Scientist: The binder covers a largely acidic surface of helices and loops, broken by hydrophobic patches, on a colicin D immunity protein domain-containing protein from Microcoleaceae.

The target sequence is MEKYIKLLQEFVGNTISADEFEQRFIQLFKGDNNLQLGREFKILDKLFADVDAYCSDPDLIEDPRFDIGEDQLQVSAEETLDKLVDLTTSYTLNYREDK

The starting minibinder, 94 residues long, is QLYKMSEEQEKLVKEFREKLEKELKEILKNEDPKIAEKIVEEVNEKTFTRVYYYGQYLDPNDPDSEEELKAFLAFQLEAAKHKAKRLLKMLKKQ

Colleague: All the structures and binding effects here are computed rather than measured.

Scientist: The binder's Leu2 sits in a loop with no steady target contact. Does L2S give better affinity than the starting design has?

Colleague: Yes, predicted affinity is better, so L2S is kept. Ser2 and the binder's Gln56 rest against target Leu37, and binder Gln1 forms a backbone hydrogen bond with it. The smaller residue may let the terminus settle closer.

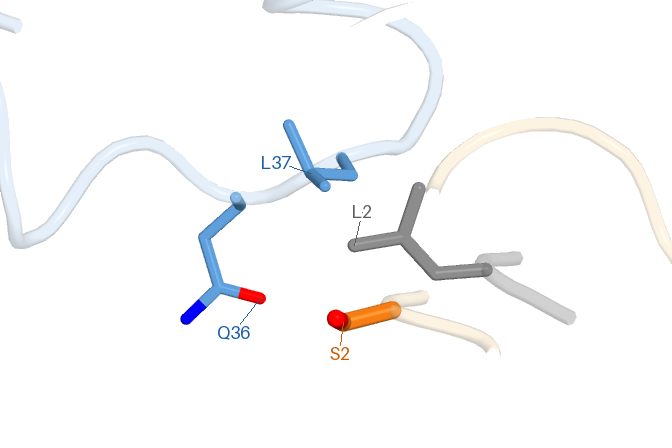
L2S beside target Gln36 and Leu37, with the old side chain gray, the new one orange and target residues blue. The close-ups each come from a single predicted structure, whose polar contacts are dashed; the text goes by what most predictions agree on, which may be fewer bonds.

Scientist: Lys89, in binder helix 3, touches target Leu60 and forms a salt bridge with Glu62. Would K89T compromise the hold?

Colleague: Yes, the modelled hold weakens. Thr89 keeps Leu60 but loses the bridge, which probably explains the cost.

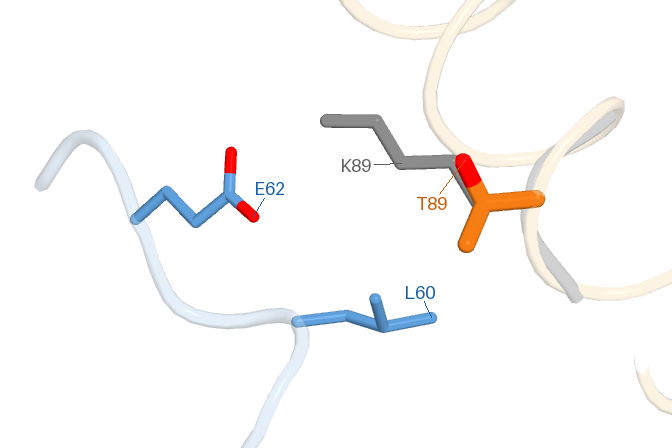
K89T beside target Leu60 and Glu62.

Scientist: The binder's Met90 also lies against target Leu60. Explain what M90I does to binding.

Colleague: It impairs predicted binding. Ile90 still meets Leu60, while contacts elsewhere shift in both directions, leaving no clear cause.

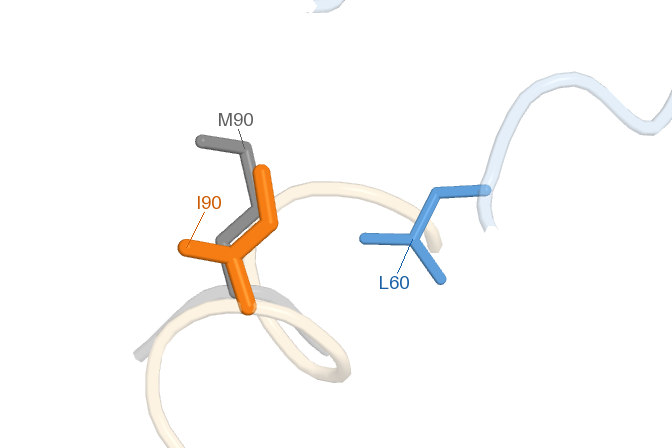
M90I beside target Leu60.

Scientist: Lys46, in binder helix 2, touches target Phe48 and Asp52. Can you tell me whether K46R improves or worsens binding?

Colleague: It improves predicted binding and is carried forward. Arg46 forms salt bridges with target Glu22 and Asp52 and leans on Ile26. Its broad guanidinium group seems suited to spanning both acids.

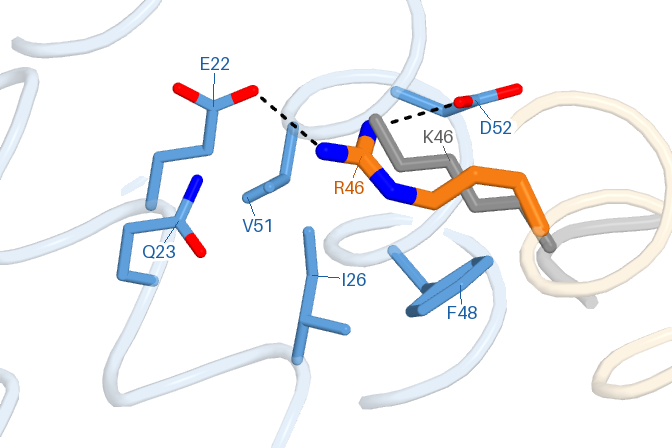
K46R among target Glu22, Ile26, Phe48 and Asp52.

Scientist: His82, in binder helix 3, rests on target Phe66 and hydrogen-bonds to Asp67. Does H82E give better affinity than the best design so far?

Colleague: No, predicted affinity is far poorer, and no reliable bound arrangement emerges. The acidic target loop may repel glutamate.

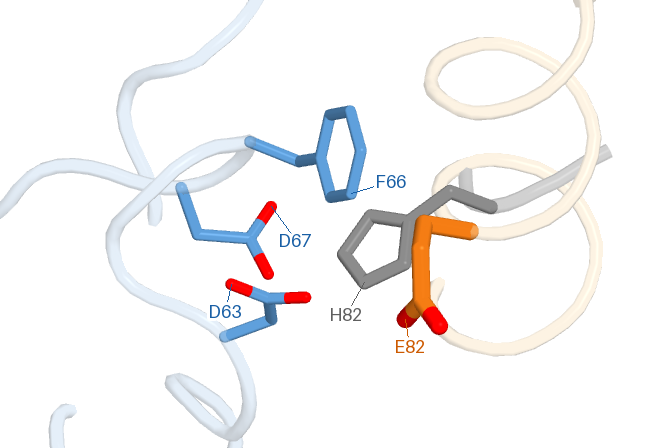
H82E near target Asp63, Phe66 and Asp67.

Scientist: Would H82R, replacing that same histidine, compromise the hold?

Colleague: Yes, severely, in the prediction. Yet Arg82 pairs with target Glu62 and Asp67 and touches Asp63 and Phe66. Those contacts don't explain the drop, though histidine's compact shape may matter more than charge.

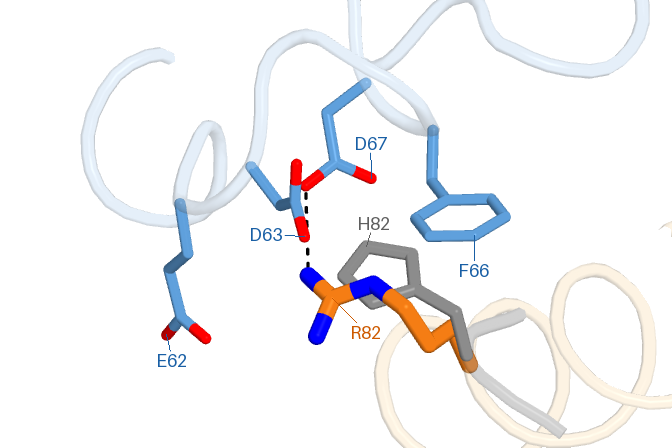
H82R among target Glu62, Asp63, Phe66 and Asp67.

Scientist: The binder's Gln1 grazes target Gln36 and Leu37, and its helix 2 Tyr57 covers target Phe41 and Lys42. Explain what Q1Y/Y57G/H82S, which also replaces the histidine, does.

Colleague: It greatly impairs predicted binding, leaving the binder's placement uncertain. Losing two interface rings could be responsible, but the swaps can't be judged separately.

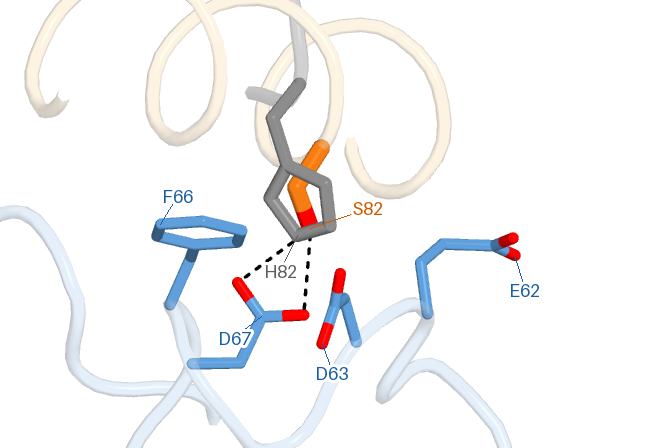
H82S near target Glu62, Asp63, Phe66 and Asp67.

Scientist: Does Y57M alone, over target Phe41 and Lys42, improve or worsen binding?

Colleague: It worsens modelled binding. Met57 keeps both partners, but the binder's Tyr53 and Arg86 lose contacts. A flat ring may seat the helix better.

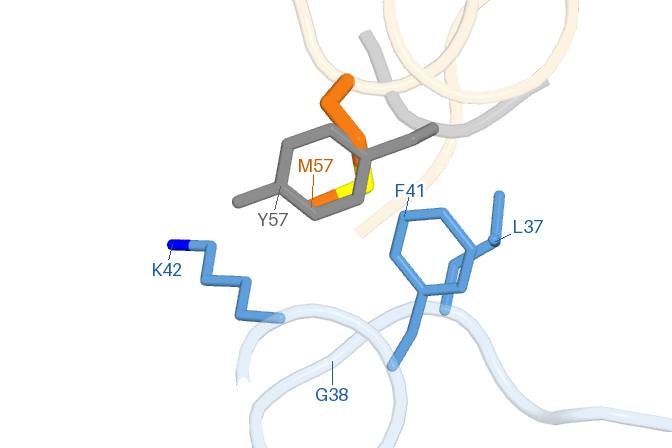
Y57M beside target Phe41 and Lys42.

Scientist: Glu45, in binder helix 2, forms a salt bridge with target Lys30. Does E45F give better affinity?

Colleague: No, computed affinity is poorer. Phe45 touches Lys30 but cannot pair with its charge, which is the likely cost.

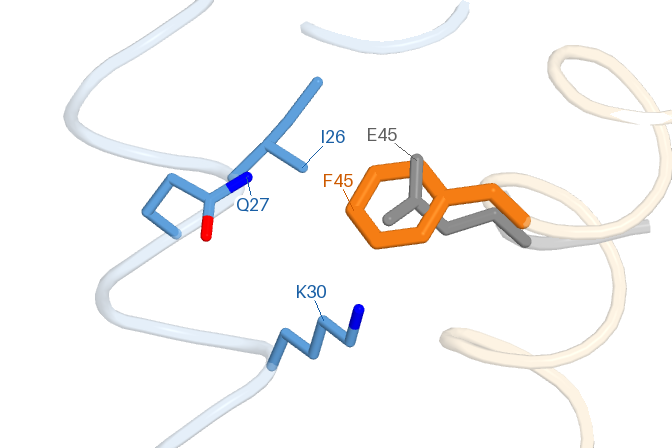
E45F near target Ile26, Gln27 and Lys30.

Scientist: Arg50, on the same binder helix, pairs with target Asp45 and lies across Phe48 and Ala49. Would R50K compromise the hold?

Colleague: Yes, a weaker hold is expected. Lys50 keeps Phe48 but bridges to target Asp52 instead, suggesting that the placement of the charge matters.

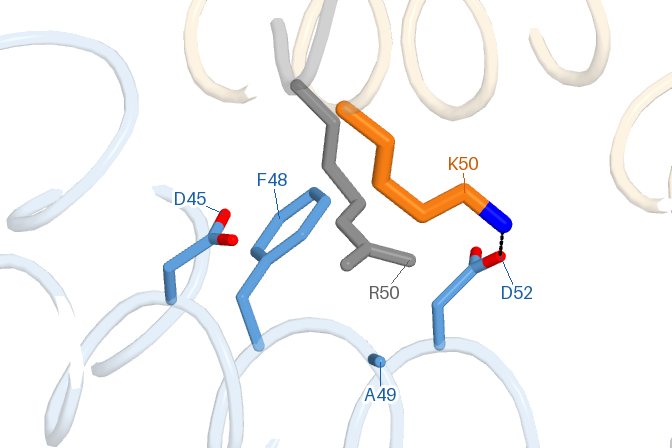
R50K among target Asp45, Phe48, Ala49 and Asp52.

Scientist: Explain what R50F does in place of that arginine.

Colleague: It greatly impairs predicted binding. Phe50 touches target Asp45, Phe48, Ala49 and Asp52, but probably covers the acids without offering a polar partner.

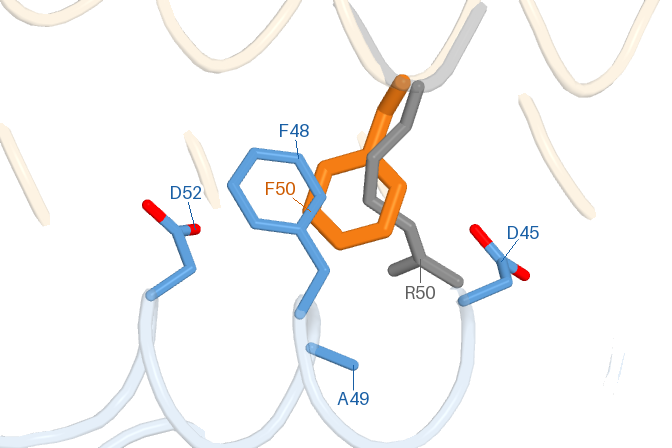
R50F among target Asp45, Phe48, Ala49 and Asp52.

Scientist: And does R50Y improve or worsen binding?

Colleague: It worsens predicted binding, though less than phenylalanine does. Tyr50 touches target Phe48 and hydrogen-bonds to Asp45, perhaps partly replacing the salt bridge.

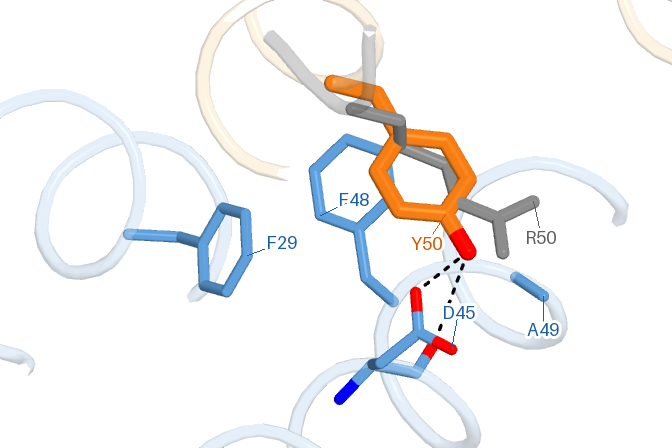
R50Y near target Phe29, Asp45, Phe48 and Ala49.

Scientist: Gln56, in binder helix 2, now only brushes target Leu37. Does Q56Y give better affinity than the best design so far?

Colleague: No, modelled affinity is poorer. Tyr56 hardly reaches Leu37 either, and binder Tyr53 loses target Leu35, so the added bulk appears to gain nothing.

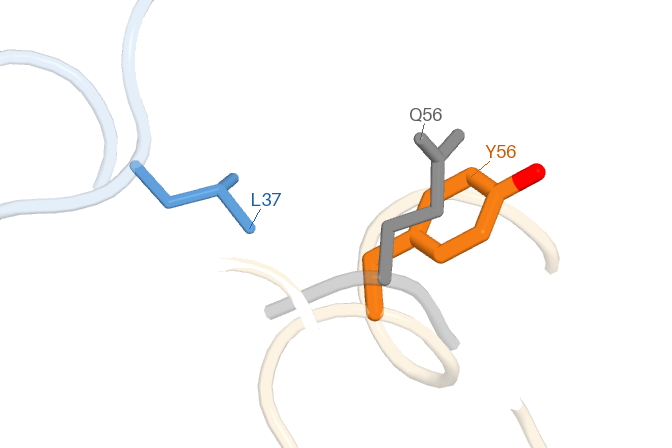
Q56Y beside target Leu37.

Scientist: Would Q56M, at that same light contact, compromise the hold?

Colleague: Yes, the predicted hold loosens. Met56 still only skims target Leu37, and the contacts offer no explanation.

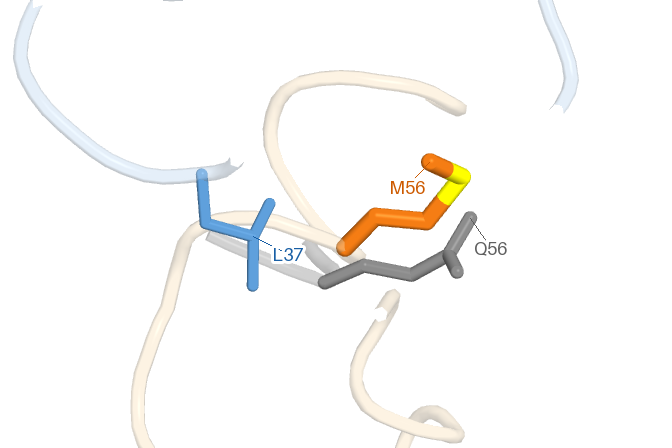
Q56M beside target Leu37.

Scientist: The binder's Gln1 lies near target Leu37, its Arg46 spans Glu22 and Asp52, and its His82 bonds to Asp67. Explain what Q1W/R46Y/H82L does.

Colleague: It sharply impairs computed binding, with no dependable pose. Removing polar contacts from both helices is a plausible cause, but no single swap can be blamed.

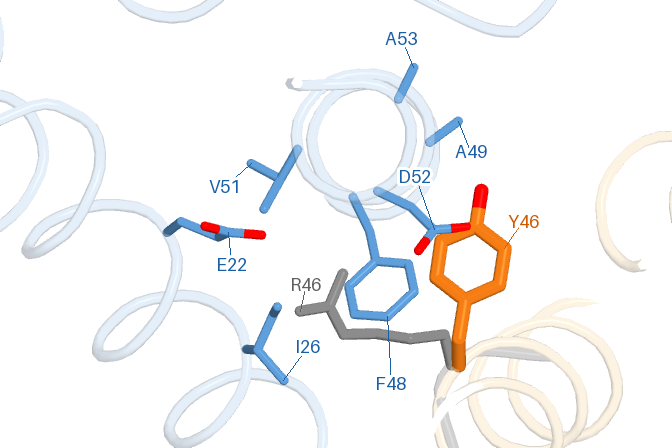
R46Y, with the variant laid onto the earlier design's pose, near target Glu22, Ile26, Phe48 and Asp52.

Scientist: Back at the binder's Arg50, partner of target Asp45, does R50A improve or worsen binding?

Colleague: It worsens predicted binding greatly. Ala50 makes no lasting contact, and binder Arg46, Thr49 and Tyr53 lose packing. Alanine and phenylalanine fare worst here, probably because neither side chain can bond to an acid.

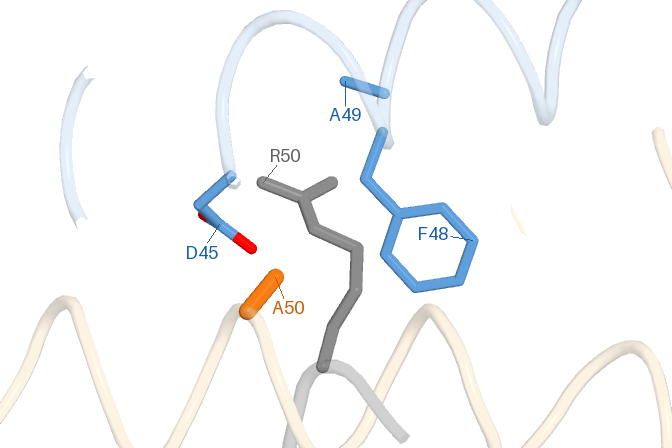
R50A near target Asp45, Phe48 and Ala49.

Scientist: Tyr53, in binder helix 2, hydrogen-bonds to the target backbone at Phe29 and Asp32 and touches Phe29, Leu35 and Phe41. Binder Gln1 and Gln56 graze target Leu37. Does Q1S/Y53K/Q56H give better affinity?

Colleague: Yes, predicted affinity is better, and all three swaps are kept. Lys53 preserves both backbone bonds and lies against target Phe29, Lys30 and Phe41. Ser1 and His56 only brush Leu37, which binder Tyr3 now contacts. Lysine's charged tip may suit the backbone carbonyls, but the gain belongs to the combination.

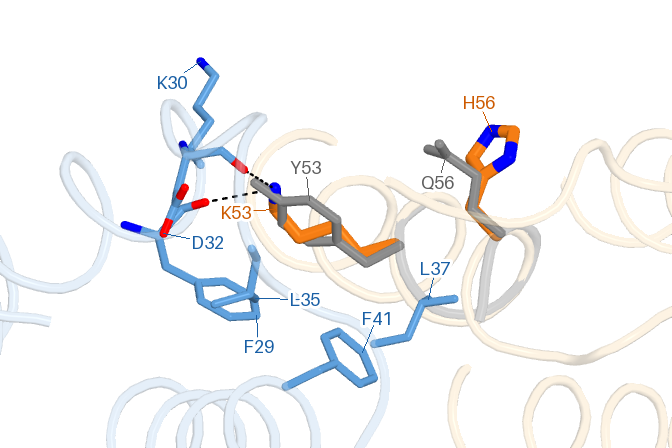
Y53K and Q56H among target Phe29, Lys30, Asp32, Leu37 and Phe41.

Scientist: Would E45D, shortening the binder's partner for target Lys30, compromise the hold?

Colleague: Unlikely; the modelled hold stays about the same. The binder's Asp45 keeps the salt bridge, so charge seems to matter more than length. The best design so far retains glutamate.

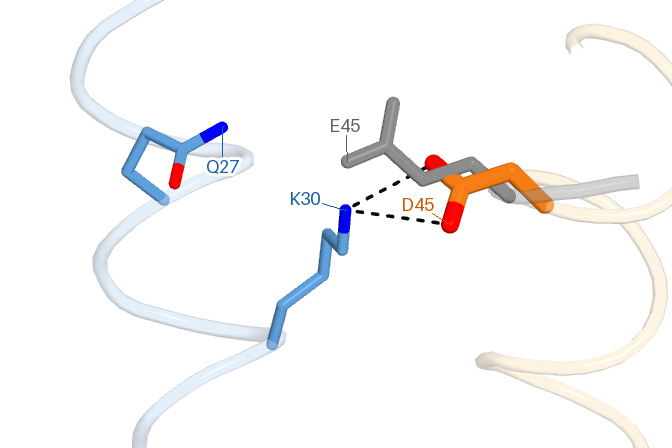
E45D beside target Gln27 and Lys30.

Scientist: The binder's Lys53 bonds to the target backbone, its Met90 touches target Leu60, and its Lys93, late in helix 3, pairs with target Asp57 and Asp59. Can you tell me whether K53Y/M90K/K93R improves or worsens binding?

Colleague: It worsens predicted binding. Those contacts all survive, although binder Tyr3 loses target Leu37 and binder Lys83 loses a bond to the backbone of target Asp52. Other contacts with Leu37 appear, so the cause is unclear.

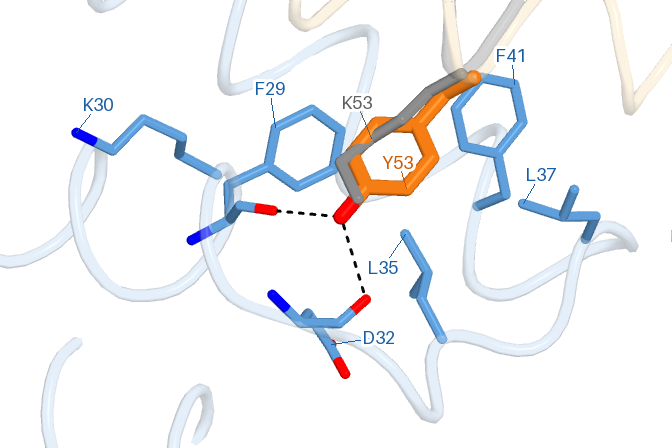
K53Y among target Phe29, Asp32, Leu35 and Phe41.

Scientist: Which design is best overall?

Colleague: The one carrying Q1S/L2S/K46R/Y53K/Q56H, which has a confidently modelled interface and is predicted to bind far better than the start.

Its sequence is SSYKMSEEQEKLVKEFREKLEKELKEILKNEDPKIAEKIVEEVNERTFTRVYKYGHYLDPNDPDSEEELKAFLAFQLEAAKHKAKRLLKMLKKQ

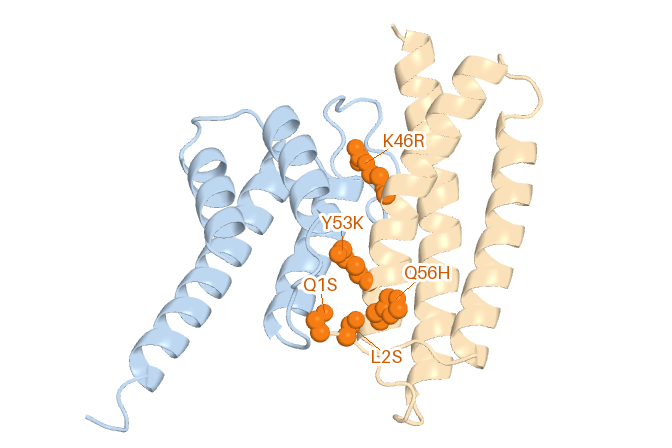
The final complex, with the target pale blue, the binder pale orange and side chains that differ from the start as orange spheres.

Scientist: So what does this target want from a binder?

Colleague: The predictions favor well-placed charges around its hydrophobic patches. On binder helix 2, that means arginine at 46 for target Glu22 and Asp52, arginine at 50 for target Asp45, and either acid at 45 for target Lys30. Position 53 suits a long hydrogen-bond donor that reaches the target backbone, and 57 a tyrosine over target Phe41. In the binder's opening loop, serine is favored over leucine at 2.

On binder helix 3, they favor histidine at 82 against target Phe66 and Asp67, lysine at 89 for Glu62, and methionine at 90 on Leu60. The binder's Lys83, Arg86 and Lys93 also pair with target acids, though no variant tests them individually.

The predictions argue against replacing the binder's His82, even with a positive residue, trading its salt bridges for nonpolar contact, or putting tyrosine or methionine at 56.